Scientist: The target is the ribosomal silencing factor RsfS from an Acidobacteriota bacterium: MSADAALIADAVEDLKGIDLLVLNVRGLASFTDFLVICSGSSDRHVKAIVDGIKVKLRAANVTPLHTEGYEEGAWALIDFVDCLVNVFTPETRRFYQLERVWRDAPVLLGERAELLPEGQAVEESQTGPEDVSTGVSRA

The starting nanobody, numbered sequentially, is: EVQLVESGGGLVQAGGSLRLFCAASGFTVSSYIMAWLRQAPGKRREWVALIHGRVLTLYADSVKDRFTISRDNAKNTVSLQMNSLKPEDTAIYFCARPHRTKYDLWGQGTQVTVSS

Predicted complex (target, then binder):
């Protein structure tokens, strides 16, 4: 596990992040080496975890390339290039099931959650037109 | 006005390829999670692909390794490259913008028909 991934994991634990999972995706994903996934209990807690990670890594002279989704606090993404950090609220984590994509990646820290059947989350959260079978939304 | 408009659908033979486009107006796609969904005749709408941030992409198992979602920030578009198409891929394809656990913006859809 890289030094940056270890610092990120430490920050998540310091900020009481929930269900920390670190995956080695080297050779499986073209865009990063380590996938870090955790939850905050609320939007506010998600933001605090993101802030704490950035403070800890900045102290080691590491700054992210991008941060996305911070303002909403439902799924924040921090791109440290070699590490891609994902901080979710619990309901949003269950909805997207990010770890499903890399179910074959070695686990470096934590445990995988039981995955829902593919497509179930989308069906439960559908907010499109009420009558999707008539083709109105197909125009 | 905030809207999504899909294009690029059509009729294609099995094994062929097609590229869909989603043009966004009224907001910047690079600032949001963006997704493709599809609805086959008589079926429920199902998720196909999603892009978050610069590089994070997710795919439904049924399209993994055949479809590629991408984003063009200069044109403010999201694309879906569909290769090795099967008759089972026949559907109306929708571009959508996720927000938390719902989709708060939908396009009108574009028809893809894959003939045997």
């Amino acid at each position: 596990m890289s030094a940056d991934a270890a610092l990120i994991a430490d920050a998540v634990e310091d900020l009481k992040g929930i269900d920390l999972l670190v995956l080695n995706v080297r050779g499986l994903a073209s865009f990063t080496d380590f996938l870090v996934i955790c939850s905050g209990s609320s939007d506010r807690h998600v933001k605090a975890i993101v802030d704490g990670i950035k403070v800890k890594l900045r102290a080691a002279n590491v700054t992210p390339l991008h941060t996305e989704g911070y303002e909403e606090g439902a799924w924040a993404l921090i791109d440290f290039v070699d590490c891609l950090v994902n901080v979710f609220t619990p309901e949003t984590r269950r909805f997207y099931q990010l770890e499903r994509v890399w179910r074959d990646a070695p686990v470096l820290l934590g445990e995988r959650a039981e995955l829902l059947p593919e497509g179930q989350a989308v069906e439960e959260s559908q907010t499109g037109p009420e009558d999707v079978s008539t083709g109105v939304s197909r125009a | 006005e905030v809207q999504l408009v899909e294009s690029g659908g059509g009729l294609v033979q099995a094994g062929g390829s097609l590229r869909l486009f989603c043009a966004a107006s009224g907001f910047t796609v690079s600032s949001y999670i963006m997704a493709w969904l599809r609805q086959a005749p008589g079926k429920r709408r199902e998720w196909v692909a999603l892009i978050h941030g610069r590089v994070l992409t997710l795919y439904a198992d049924s399209v993994k390794d055949r479809f590629t979602i991408s984003r063009d920030n200069a044109k403010n578009t999201v694309s879906l490259q569909m290769n090795s198409l099967k008759p089972e891929d026949t559907a109306i394809y929708f571009c959508a913008r996720p927000h938390r656990t719902k989709y708060d913006l939908w396009g009108q859809g574009t028809q893809v028909t894959v003939s045997s």

How does it sit?

Colleague: Its CDR2 covers a hydrophobic patch on the target around F31, W75, L77 and L98. CDR3 meets acidic D43, E72 and E91 and aromatic F95, while the framework touches the target's tail. All structures and binding outcomes here are computer predictions, not measurements.

Scientist: What do P98->N and R100->Y do in CDR3?

Colleague: Predicted binding is far weaker, with no reliable pose. P98 only grazed target Y96, but R100 formed salt bridges with D43 and E91. Tyrosine cannot replace that charge, though either mutation could be responsible.

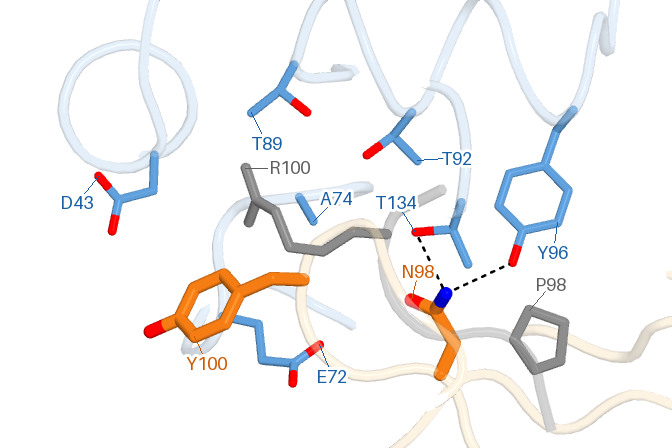
R100->Y and P98->N near target D43, E72 and Y96, with old side chains gray, new ones orange and target residues blue. In every panel, a dashed line is a polar contact in that particular model; the discussion ignores those that don't recur across predictions.

Scientist: And T101->S with Y103->N, in the same loop?

Colleague: That design is far inferior by the score and cannot be placed confidently. Both original residues lay against target F95, and T101 also met E91 and T92. Smaller, polar replacements probably cover this helix poorly.

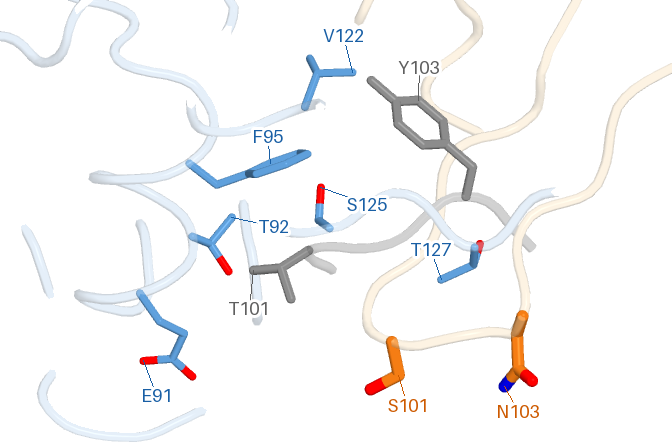
T101->S and Y103->N, overlaid on the earlier pose, near target E91, T92 and F95.

Scientist: What about S31->K in CDR1 with H52->K in CDR2?

Colleague: It is predicted to bind better and becomes the working design. K52 keeps histidine's hydrogen bond to the target's W75 backbone and its packing on W75 and L77, but leaves E68. K31 brushes E68, where serine had no steady contact. Positive charge may suit this acidic neighborhood, but neither lysine is tested alone.

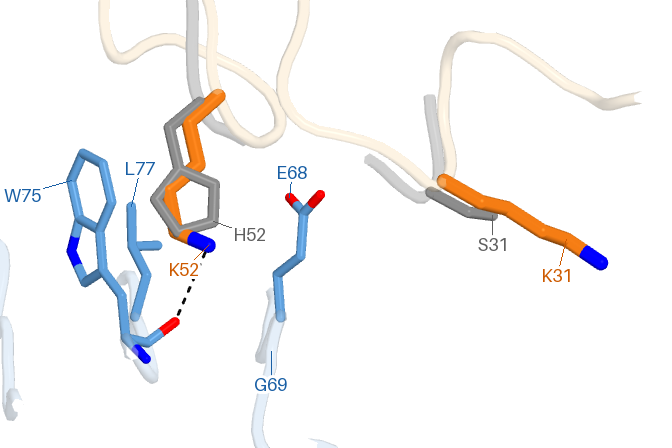
H52->K and S31->K beside target E68, W75 and L77.

Scientist: Suppose CDR2 takes R54->V and V55->K?

Colleague: The pair is predicted to be neutral, so it is not kept. Position 54 gives up target L65 and a salt bridge to D79, settling against H66. K55 takes over that bridge, still packs on F31 and hydrogen-bonds to its backbone. The charge seems simply to change hands.

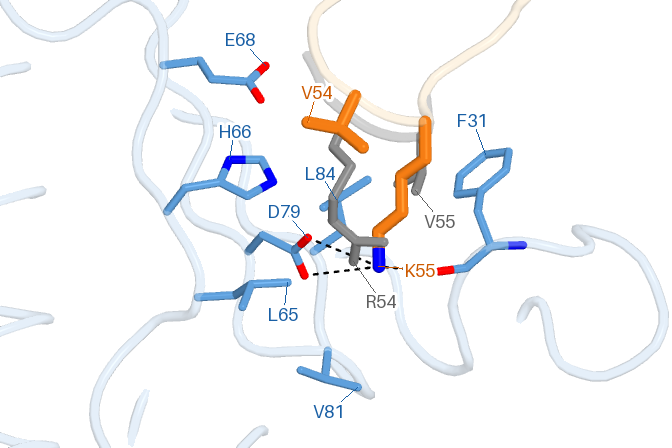
V55->K and R54->V near target F31, H66 and D79.

Scientist: How does I33->P in CDR1 fare with the reversal K52->H?

Colleague: Predicted binding is weaker. Proline still meets target W75, as isoleucine did. H52 regains E68 but lacks the hydrogen bond to W75's backbone. Histidine made that bond in the starting design, so proline may be disturbing the neighboring loop.

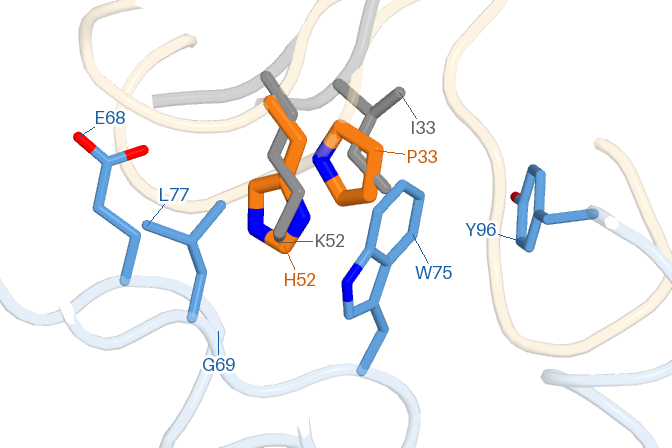
K52->H and I33->P near target E68, W75 and L77.

Scientist: Back in CDR3, what of R100->H and Y103->K?

Colleague: It is predicted to bind much worse, and the pose shifts. H100 packs on target A74, T92 and F95 but lacks arginine's salt bridge to D43 and hydrogen bond to E72's backbone. K103 finds no steady partner, whereas tyrosine lay against F95, V122 and Q126. Binder T101 also leaves the helix.

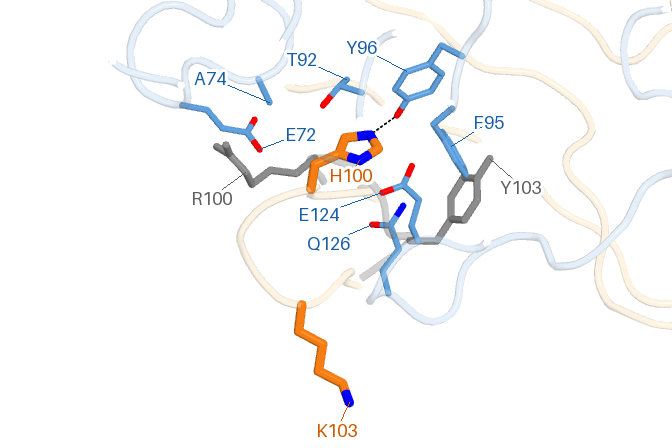
R100->H and Y103->K near target A74, T92 and F95.

Scientist: And I33->V in CDR1 with T57->Y in CDR2?

Colleague: This is superior by the score and becomes the working design. V33 keeps target W75 and adds Y96, while binder P98 gains F95. Position 57 only skims F31 with either residue. The shorter valine may let these aromatics fit more closely, though tyrosine could contribute too.

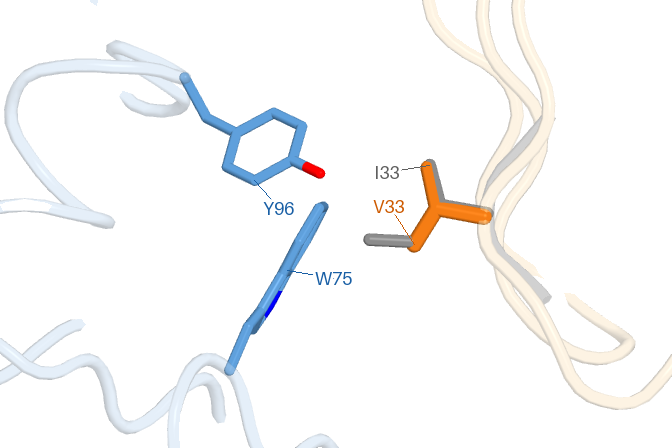
I33->V beside target W75 and Y96.

Scientist: What if the reversal Y57->T accompanies T101->F in CDR3?

Colleague: Together they are predicted to be deleterious. Position 57 stays at the edge of target F31. F101 keeps E91 and adds T92, but binder H99 loses its hydrogen bond to E72, and R100 loses D43 and A74. The bulky ring may displace its polar neighbors.

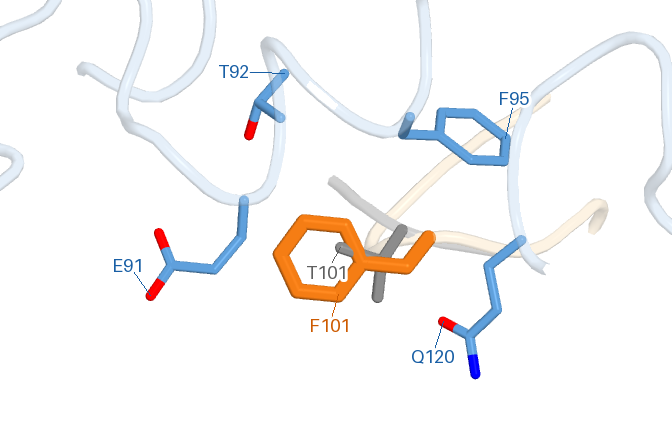
T101->F near target E91, T92 and F95.

Scientist: How about G53->N in CDR2 and P98->S in CDR3?

Colleague: Predicted binding is far weaker, with a shifted pose. S98 hydrogen-bonds to target Y96 but gives up proline's packing on F95 and Y96. N53 grazes E68, as glycine did, and also L77. Glycine and proline have unusual backbone preferences, so either loop may lose its shape.

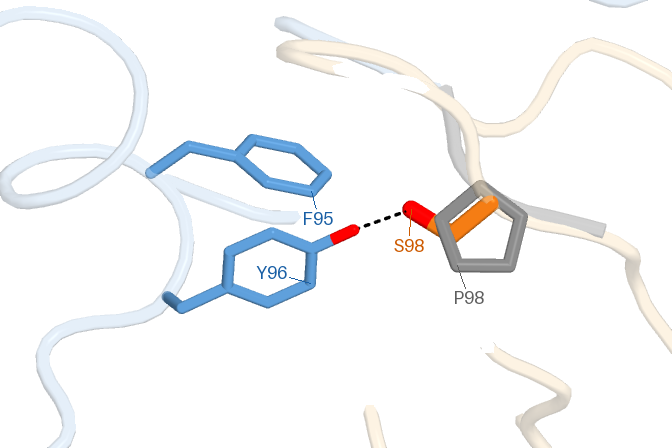
P98->S beside target F95 and Y96.

Scientist: What happens with H99->K and T101->F in CDR3?

Colleague: It is predicted to bind worse. Despite its charge, K99 hardly reaches target E72, which histidine hydrogen-bonded. F101 adds F95 to its E91 contact, yet binder R100 again loses D43 and A74. That loss in both F101 designs points toward the phenylalanine.

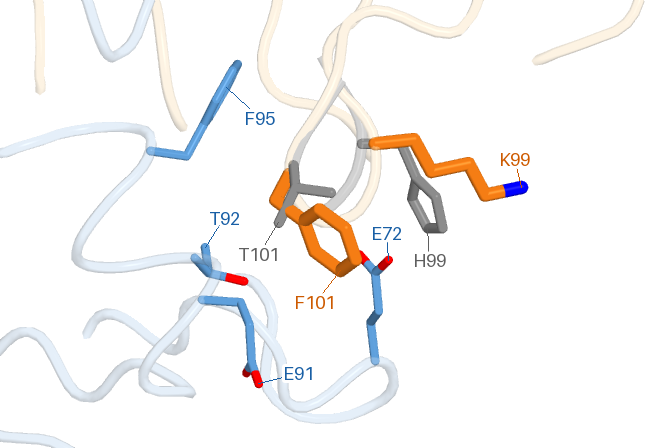
T101->F and H99->K near target E72, E91 and F95.

Scientist: And L50->P with L58->Y, at either end of CDR2?

Colleague: The design is far inferior by the score, and its placement is uncertain. L50 covered target W75 and Y96, and L58 covered L98 and V101. Proline may distort the binder's strand, and tyrosine may be too large.

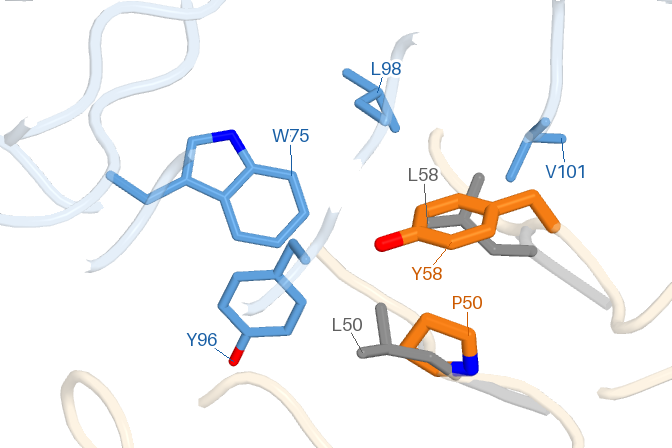
L58->Y and L50->P near target W75, Y96, L98 and V101.

Scientist: What about L56->R in CDR2 with P98->Y in CDR3?

Colleague: Predicted binding is much weaker, with no dependable pose. L56 nestled among target F31, W75 and L77, where burying a charge would likely be costly. Tyrosine might also crowd F95 and Y96, against which proline rested.

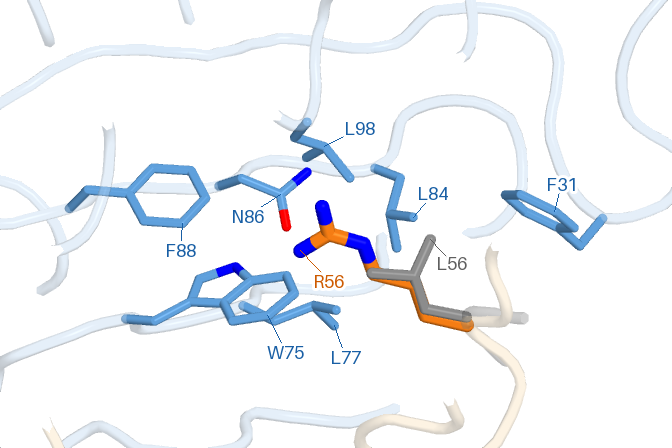
L56->R, overlaid on the earlier pose, near target F31, W75 and L77.

Scientist: And Y57->G with L58->R in CDR2?

Colleague: They are predicted to be strongly deleterious, and no convincing pose emerges. Y57 had little contact, but glycine may loosen the backbone. Arginine puts a charge where leucine met target L98 and V101, probably a poor match.

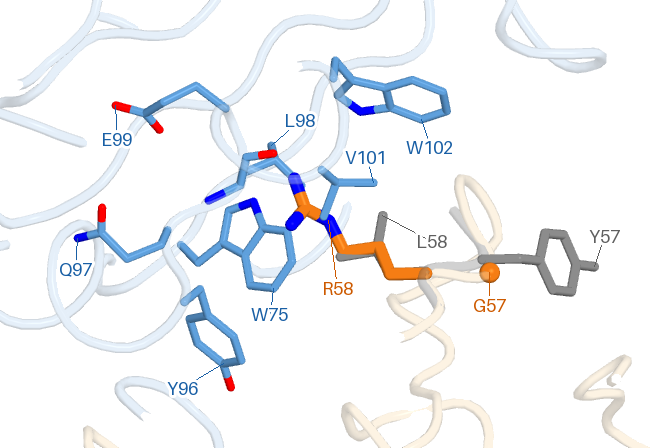
L58->R and Y57->G, overlaid on the earlier pose, near target L98, V101 and W102.

Scientist: How do K52->N and G53->S fare in that loop?

Colleague: The design is predicted to bind far worse. N52 only brushes target W75 and L77, without lysine's packing or hydrogen bond to the W75 backbone. S53 grazes E68 much as glycine did. Asparagine may be too short, although replacing glycine could also matter.

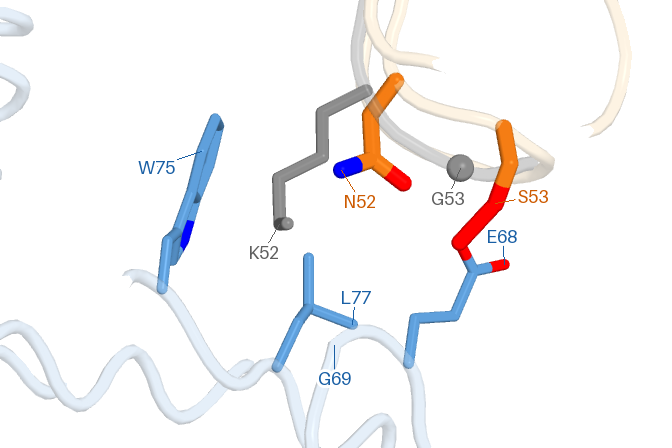
K52->N and G53->S near target E68, W75 and L77.

Scientist: What about R54->H in CDR2 and Y103->F in CDR3?

Colleague: It is inferior by the score. H54 retains target H66. F103 retains F95, trades S125 for V122 and moves its backbone hydrogen bond from S125 to T127, while binder P98 loses F95. These modest changes do not clearly explain the drop.

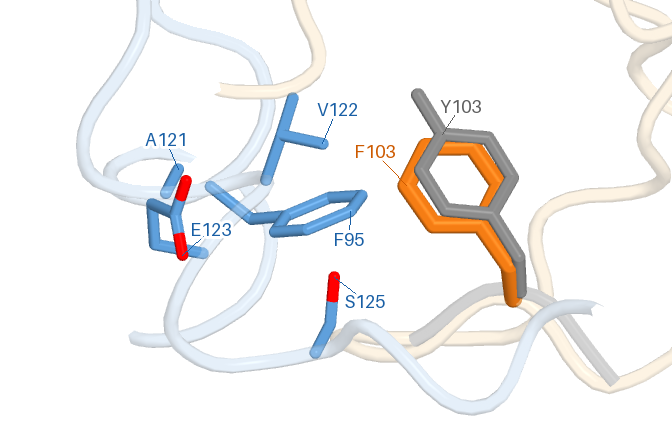
Y103->F near target F95, V122 and S125.

Scientist: Which design comes out best overall?

Colleague: The one carrying S31->K, I33->V, H52->K and T57->Y. It is predicted to bind better than the start, with moderate confidence in the interface: EVQLVESGGGLVQAGGSLRLFCAASGFTVSKYVMAWLRQAPGKRREWVALIKGRVLYLYADSVKDRFTISRDNAKNTVSLQMNSLKPEDTAIYFCARPHRTKYDLWGQGTQVTVSS

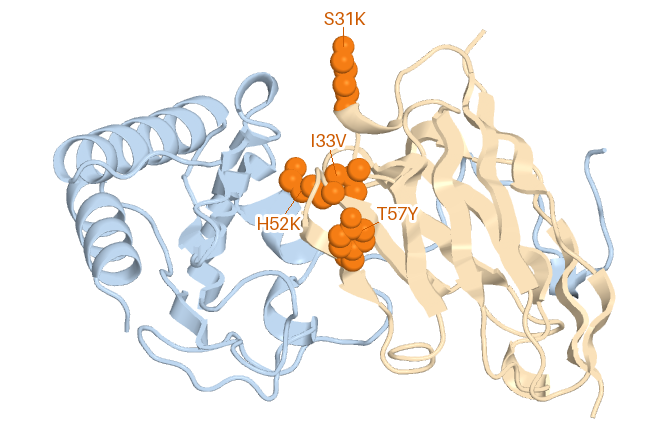
The final complex, with the target pale blue, the binder pale orange and the changed side chains as orange spheres.

Scientist: So what does this target want from a binder?

Colleague: The predictions favor compact hydrophobic side chains, V33, L50, L56 and L58, over the target's F31, W75, Y96, L98 and V101. They favor a long side chain at binder position 52 that reaches W75's backbone, with glycine beside it. In CDR3, they favor P98 and Y103 against target F95, H99 bonding to E72, and positively charged R100 between D43 and E91, with a modest threonine at 101. The charge at 54 appears movable to 55.

Because the mutations come in pairs, individual preferences remain inferences. The predictions argue against charges at 56 or 58, proline at 33 or 50, a bulky ring at 101, and extra packing gained at the expense of R100's salt bridges.